Biochemist: The target is the copper chaperone PCu(A)C from Hyphomicrobiales.

Target sequence: MRNFIRILAASAALVYSSTAFAHEFSVGDIVINHPWTRATSPAAKVGGGYFEAVNNGTVDDRLVGASSPAASRVEIHKMEMADGIMKMRPVPDGMAIAGGDKIELAPGGYHLMLIDLTEPIREGDMVPVTLQFEMAGSVEVELVAGALGQAQSDHQGGSALSHDGED

Starting nanobody, numbered sequentially: QWQLVESGGGLVQAGGSLRLSCTASGFTISNHFVGWYRQTAGNEREWVAFIFPDGTTLYADSVKGRFTISRDNAKNTVYLQMNSLKPEDTAVYYCATIDYLRRGETSWGQGTPVTVSS

A model of the two together, with the target as the first chain:
Amino acid sequence: MRNFIRILAASAALVYSSTAFAHEFSVGDIVINHPWTRATSPAAKVGGGYFEAVNNGTVDDRLVGASSPAASRVEIHKMEMADGIMKMRPVPDGMAIAGGDKIELAPGGYHLMLIDLTEPIREGDMVPVTLQFEMAGSVEVELVAGALGQAQSDHQGGSALSHDGED
Amino acid sequence: QWQLVESGGGLVQAGGSLRLSCTASGFTISNHFVGWYRQTAGNEREWVAFIFPDGTTLYADSVKGRFTISRDNAKNTVYLQMNSLKPEDTAVYYCATIDYLRRGETSWGQGTPVTVSS
Repeated sequence: MRNFIRILAASAALVYSSTAFAHEFSVGDIVINHPWTRATSPAAKVGGGYFEAVNNGTVDDRLVGASSPAASRVEIHKMEMADGIMKMRPVPDGMAIAGGDKIELAPGGYHLMLIDLTEPIREGDMVPVTLQFEMAGSVEVELVAGALGQAQSDHQGGSALSHDGED
Repeated sequence: QWQLVESGGGLVQAGGSLRLSCTASGFTISNHFVGWYRQTAGNEREWVAFIFPDGTTLYADSVKGRFTISRDNAKNTVYLQMNSLKPEDTAVYYCATIDYLRRGETSWGQGTPVTVSS
């Protein structure tokens, strides 16, 4: 009489929260969580982009670039301390995401720079960004724009001044 | 023609407050990443606080909860509000910008001295 041991393979169904599902994006084994930005002042030429990317697969990947119709170009940058000075440097080789690992783009670390905005970002905007992964391919995400990061003067007179248009 | 001018430094007793200003001329400060740094005699400059074009702020651990960076776009000025000052905060304070459009060049002001007496 053979003893059959039934191994219950519990297929863990992926459960997405309703909030995360609405702003969660995926490509291959990469999941993009909580993509966000901030509103900019009316004269702003640059915006930021932030998110978490999780590699649920076993194949190593790399975030190698991004683009957006909202800007002339999108670059990956890193804030870091060097010799007591806060530096901001482009990361042209992108960010590695090993299988089973994650990366975070957040203020004070790695972030997207949306350079030469076509128009200001407003609170509540959904800013489209295409992320490019070396192995998984491309995914279009939407950055949810929050409020301007710091309460400012009631008068936006300084917003009429631009870096490139003033001497 | 492009200038950063710090002001507001001076002598203050420990526990007191002081507000530094960094006013830009020749460019729009709100399109730049702006930082405050400080330097004591014989030491390297130490980062203190940073403000992004979008108003996001960052602080060194040594000043969190005591110092606040802010910006007034109408006056083309960045401020450093320094509260609960300690003798260890005695330094020359510099503001600086990073212009990512110009190869990430850092531009410095001339500095404003702060002395905190015990």

Structural biologist: All structures and binding changes here are computed predictions, unconfirmed by measurement.

Biochemist: What does the first trial, Y100→R in the binder's CDR3, do?

Structural biologist: Predicted affinity falls. The tyrosine lies against a hydrophobic patch formed by target V46, M88, M113 and I115. Arginine keeps only M113, and the binder shifts. A charged side chain probably suits this greasy surface poorly. The starting design remains the incumbent, the best so far, on which each trial builds.

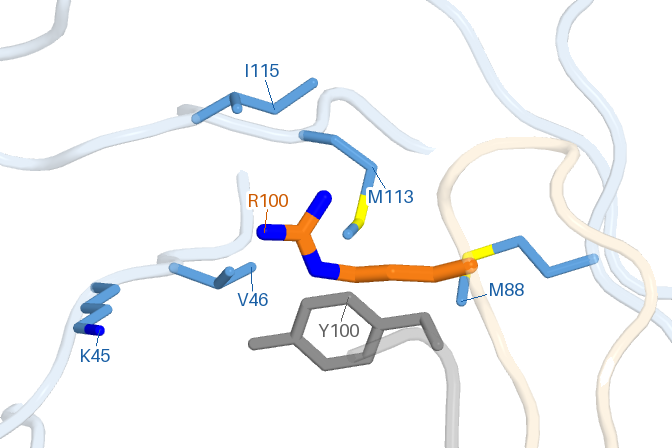
Y100→R, with the old side chain gray, the new one orange, and target residues including V46, M88, M113 and I115 blue. These views use one predicted model apiece and draw its polar contacts as dashes; the text counts only contacts that most of the models share.

Biochemist: How does T28→A, in CDR1, fare?

Structural biologist: Predicted affinity is essentially unchanged. Neither threonine nor alanine makes a lasting contact with the target. Elsewhere, binder L58 loses its contact with target G108, at no evident cost. The mutation is not kept.

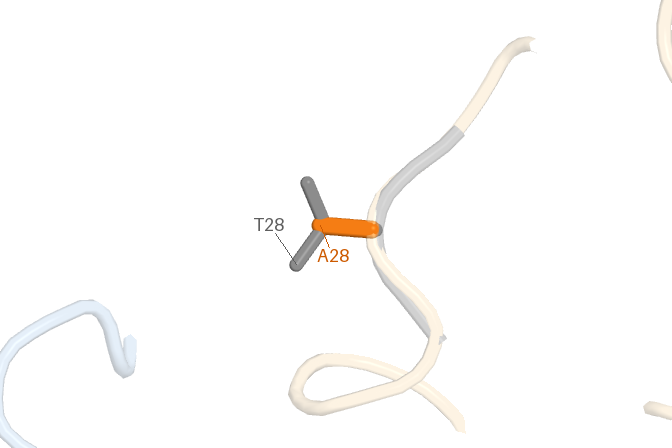
T28→A, with the old binder overlaid on the new pose and no target residue near enough to draw.

Biochemist: What about T28→Y together with Y100→Q?

Structural biologist: The pair is predicted to bind worse and is dropped. Y28 only grazes target H163, D164 and G165. Q100 retains target M88 and M113 but gives up V46 and I115. A polar amide covering less of the hydrophobic patch is the likely cause, though this trial does not separate the two mutations.

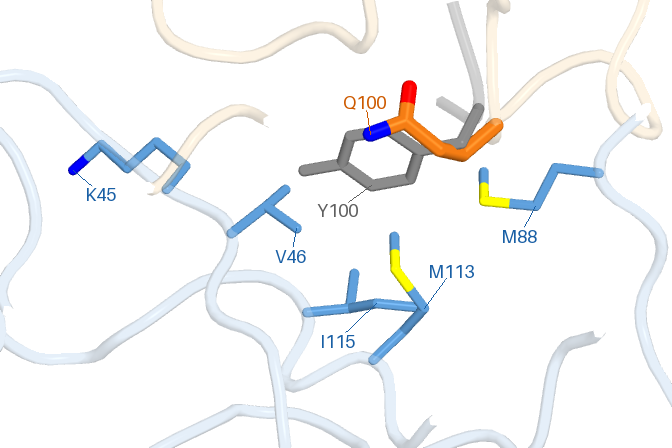
Y100→Q beside target K45, V46, M88, M113 and I115.

Biochemist: And F33→L in CDR1?

Structural biologist: Predicted affinity falls sharply, so F33 stays. Its ring rests against target M88 and M113, whereas the leucine variant has no reliable placement from which to read contacts. Aromatic rings pair well with methionine, and I infer that the smaller, branched leucine cannot replace that broad face.

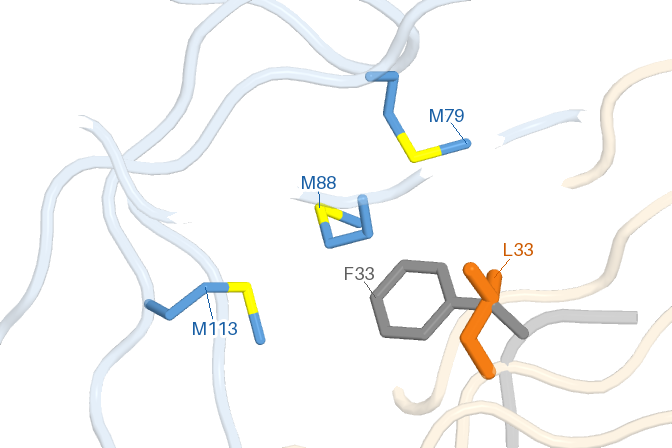
F33→L with target M79, M88 and M113.

Biochemist: What happens with P53→G in CDR2 plus Y100→F?

Structural biologist: That design is far inferior by the score and is discarded. In the incumbent, P53 meets target V46 and Y100 covers the hydrophobic patch; the variant's binding geometry is uncertain. Glycine removes a nonpolar ring and may loosen CDR2, while phenylalanine removes a hydroxyl. Either change, or both, could be responsible.

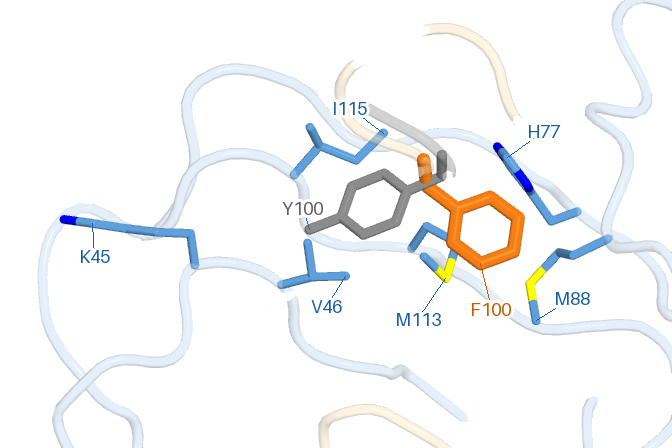
Y100→F among target residues including V46, H77, M88, M113 and I115.

Biochemist: What comes of G26→A in CDR1?

Structural biologist: Predicted affinity holds level, and the incumbent stands. Position 26 has no persistent target contact with either residue. The backbone hydrogen bond from binder W47 to target G84 disappears, as does the contact of binder I98 with target M88, but neither loss shows in the outcome.

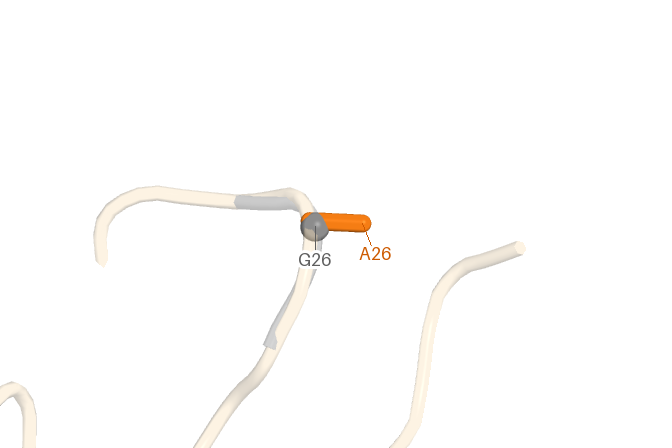
G26→A, with the old binder superimposed on the new pose and no target residue within drawing range.

Biochemist: How does F33→Y compare with the incumbent?

Structural biologist: It is predicted to bind about equally well and is not adopted. Tyrosine keeps target M88 and M113 and adds M79 as the binder repositions. Set beside the leucine result, this suggests that the aromatic ring is what matters and that an added hydroxyl is merely tolerated.

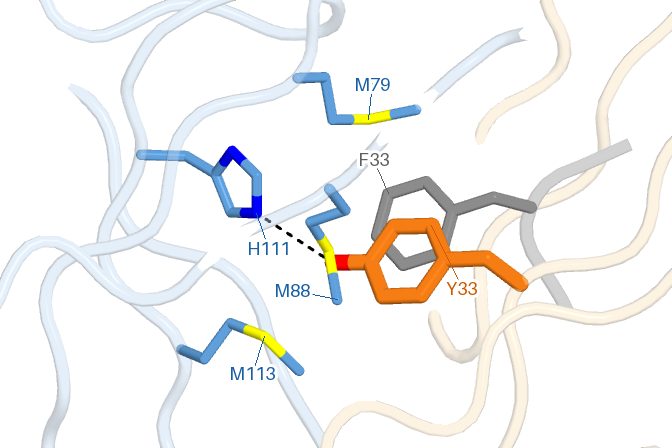
F33→Y with target M79, M88, H111 and M113.

Biochemist: And R102→Y in CDR3?

Structural biologist: There is no real change in predicted affinity. The pose moves, but neither arginine nor tyrosine engages the target consistently, which may be why trading a charge for a ring matters so little. R102 stays.

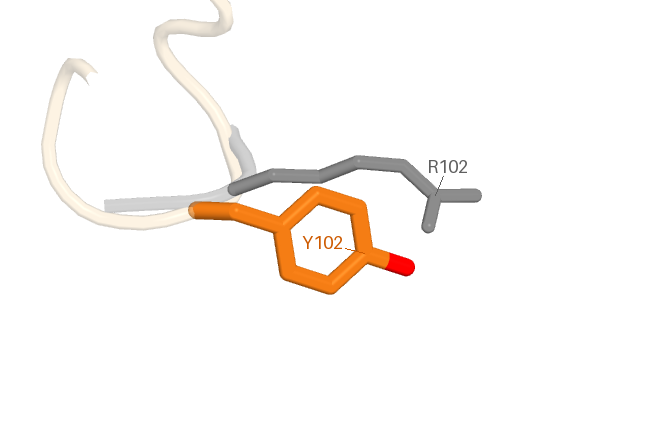
R102→Y, with the old binder overlaid on the new pose and no target residue close enough to show.

Biochemist: What about F50→M in CDR2 with L101→R in CDR3?

Structural biologist: Predicted affinity rises, and both mutations enter the incumbent. F50 contacts target M79, while M50 reaches both M79 and M86, perhaps because a flexible chain fits between them. L101 brushes target R73 and I115, whereas R101 has no stable partner. Binder F33 also gains target M79, and binder L58 eases off target G108. The contacts point toward position 50, but neither mutation is tested alone.

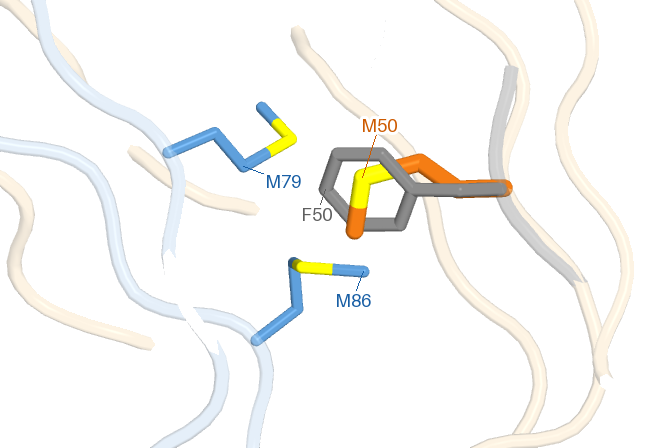
F50→M near target M79 and M86, with the old binder overlaid on the new pose.

Biochemist: On that background, what does Y100→P do?

Structural biologist: Predicted affinity increases, so proline is carried forward. In this background the tyrosine contacts target V46, M113 and I115; proline contacts V46, M88 and M113. The binder shifts, and its R101 now lies against target V46 and I115. Proline may keep the patch covered with a nonpolar ring, unlike arginine or glutamine at 100, while shaping the loop so that its neighbour contributes.

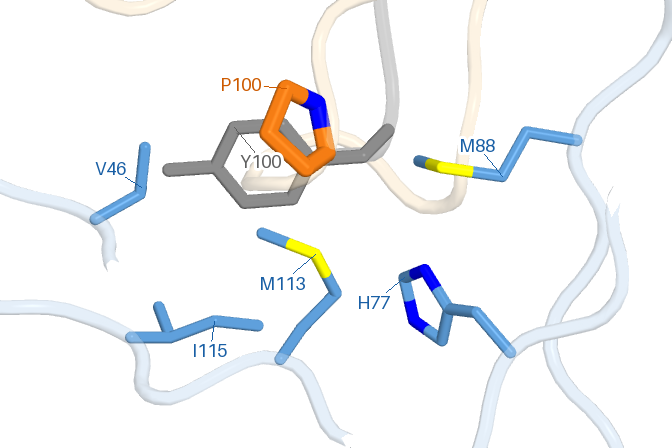
Y100→P with target V46, H77, M88, M113 and I115.

Biochemist: How does L58→S in CDR2 fare?

Structural biologist: Predicted affinity is lower, and leucine stays. L58 only skims target G108, and serine makes no lasting contact. Binder D54 gains a hydrogen bond to target Y50, but binder F52 loses target M79. Leucine may support the neighbouring CDR2 packing, since its own slight contact hardly explains the result.

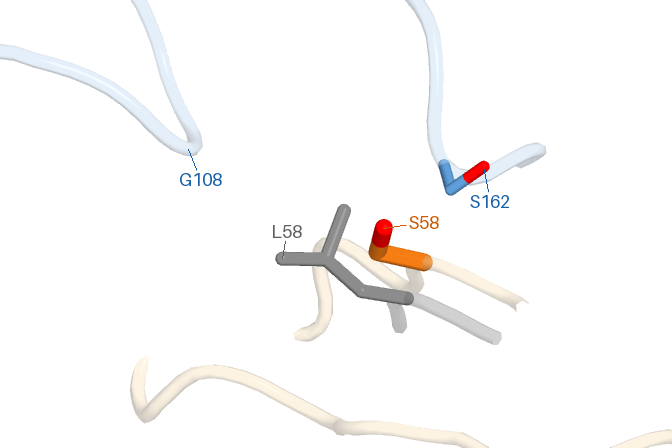
L58→S with target G108 and S162.

Biochemist: And M50→I?

Structural biologist: The two are about equal by the score, so M50 remains. Isoleucine makes only glancing contact with target M79 and M86, where methionine sits snugly. The looser fit carries no clear penalty, which cautions against crediting the earlier gain to those contacts alone.

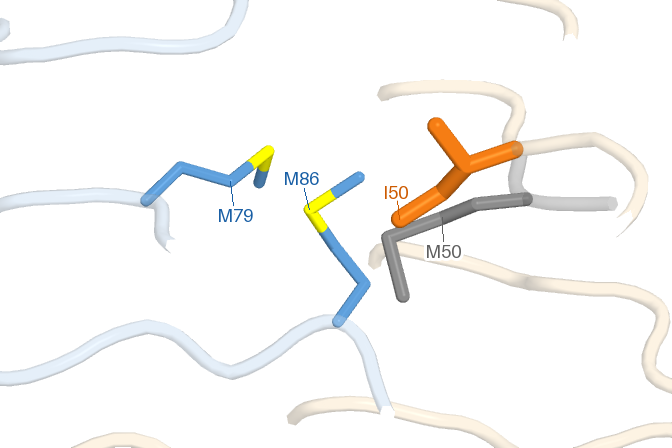
M50→I beside target M79 and M86.

Biochemist: What does T57→L in CDR2 do?

Structural biologist: Predicted affinity stays about the same. Threonine has no regular partner, and leucine just reaches target Q150 in a shifted pose. Brushing a polar residue probably buries little of the leucine. The incumbent is unchanged.

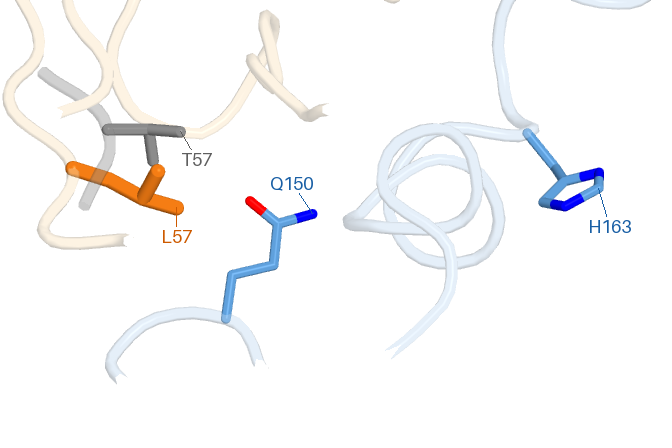
T57→L with target Q150 and H163.

Biochemist: What about D54→N and G55→L together, also in CDR2?

Structural biologist: The pair is predicted to bind much like the incumbent and is not kept. Like aspartate, N54 lies against target R38 and shares a backbone hydrogen bond with target G149. G55 is in marginal contact with target L148 and G149, while L55 settles against both, plus A151 and Q152. Target A151 also gains a contact with binder I51 and a backbone hydrogen bond with binder R71. The contacts do not explain why this larger interface brings no gain.

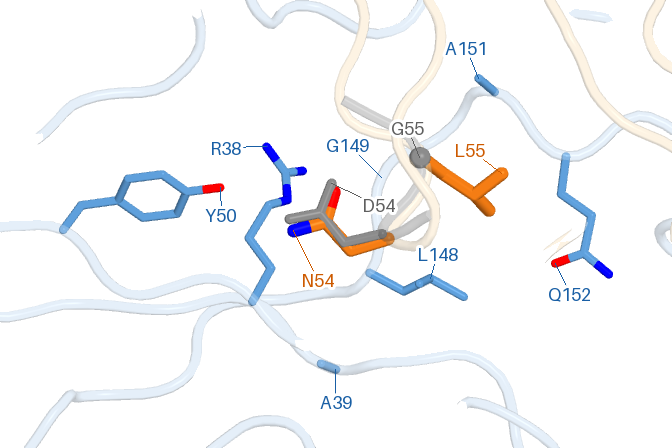
D54→N and G55→L with target residues including R38, L148, G149, A151 and Q152.

Biochemist: What comes of S30→V in CDR1?

Structural biologist: Predicted affinity is higher, and V30 joins the incumbent. Serine only grazes target S41, whereas valine nestles against target A43 and A44. Alanine methyl groups offer a small nonpolar surface, which a compact hydrophobic side chain plausibly covers better than a hydroxyl does.

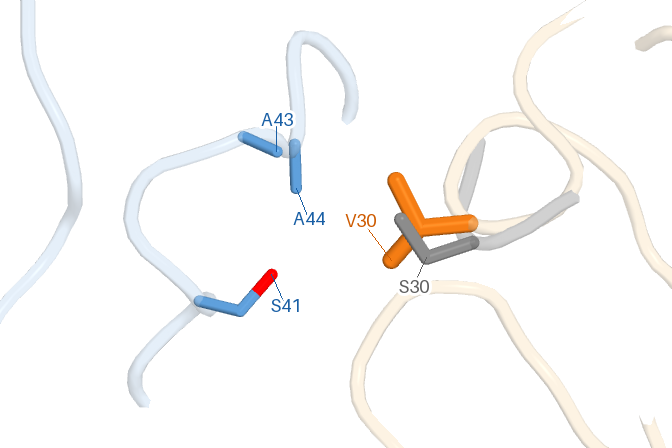
S30→V with target S41, A43 and A44.

Biochemist: And G104→L in CDR3?

Structural biologist: Predicted affinity hardly moves, so glycine stays. G104 lightly touches target M88, while leucine spreads across target H77, M88, R89 and P90. The extra packing might be offset by a cost to the loop's conformation, but the contacts alone do not account for the tie.

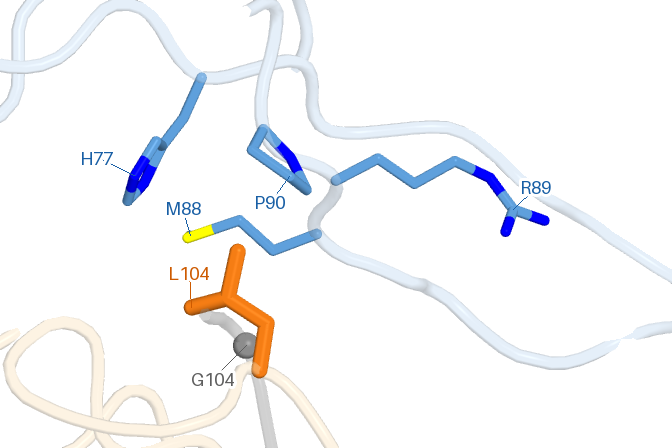
G104→L with target H77, M88, R89 and P90.

Biochemist: How does T57→R fare?

Structural biologist: It is neither superior nor inferior by the score, and is not adopted. In the current incumbent, threonine just brushes target Q150. Arginine lies along that residue and hydrogen-bonds to its backbone. Such a bond may do little more than replace one with water.

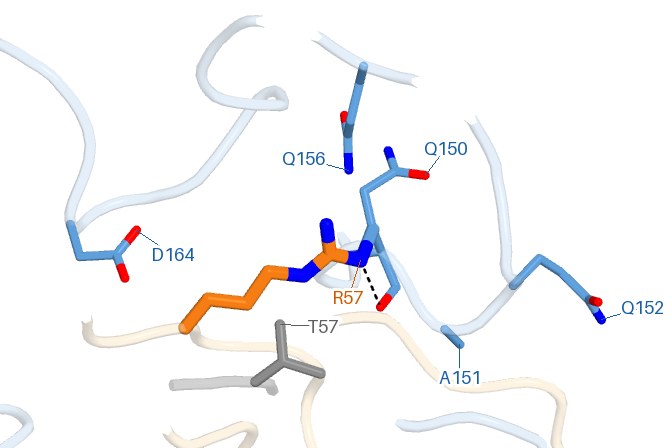
T57→R with target residues including Q150, A151 and Q152.

Biochemist: Which design is best overall?

Structural biologist: The one carrying S30→V, F50→M, Y100→P and L101→R. It is predicted to bind far better than the start, and its interface is modelled with confidence.

Final sequence: QWQLVESGGGLVQAGGSLRLSCTASGFTIVNHFVGWYRQTAGNEREWVAMIFPDGTTLYADSVKGRFTISRDNAKNTVYLQMNSLKPEDTAVYYCATIDPRRRGETSWGQGTPVTVSS

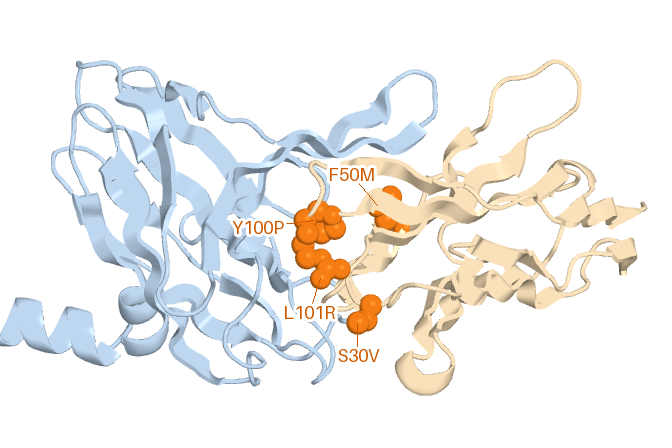
The whole final complex, with the target pale blue, the binder pale orange and side chains that differ from the start as orange spheres.

Biochemist: So what does this target want from a binder?

Structural biologist: The predictions favor nonpolar cover for its methionine-rich strands. They prefer an aromatic ring, phenylalanine or tyrosine, at binder position 33, against target M79, M88 and M113. At binder 50, methionine or isoleucine serves beside target M79 and M86. At binder 100, proline does best over target V46, M88 and M113, at least alongside binder R101, which covers target V46 and I115. At the edge, a small hydrophobic residue at binder 30 suits target A43 and A44.

Other contacts appear in both the starting and final models, though no trial tests them individually. Binder framework residues Y37, W47 and W108 together cover target M81, I85 and M86. Binder F52 meets target M79 and P107, and binder P53 meets target V46. Hydrogen bonds join binder N31 to the backbone of target K45, and binder T56 to target R38.

The predictions argue against leucine at binder 33, serine at 58, arginine and probably glutamine at 100, and the combination of P53→G with Y100→F. Larger side chains at binder 55, 57 and 104 add contacts without raising predicted affinity, so the fit over the hydrophobic centre appears to count for more than a wider interface.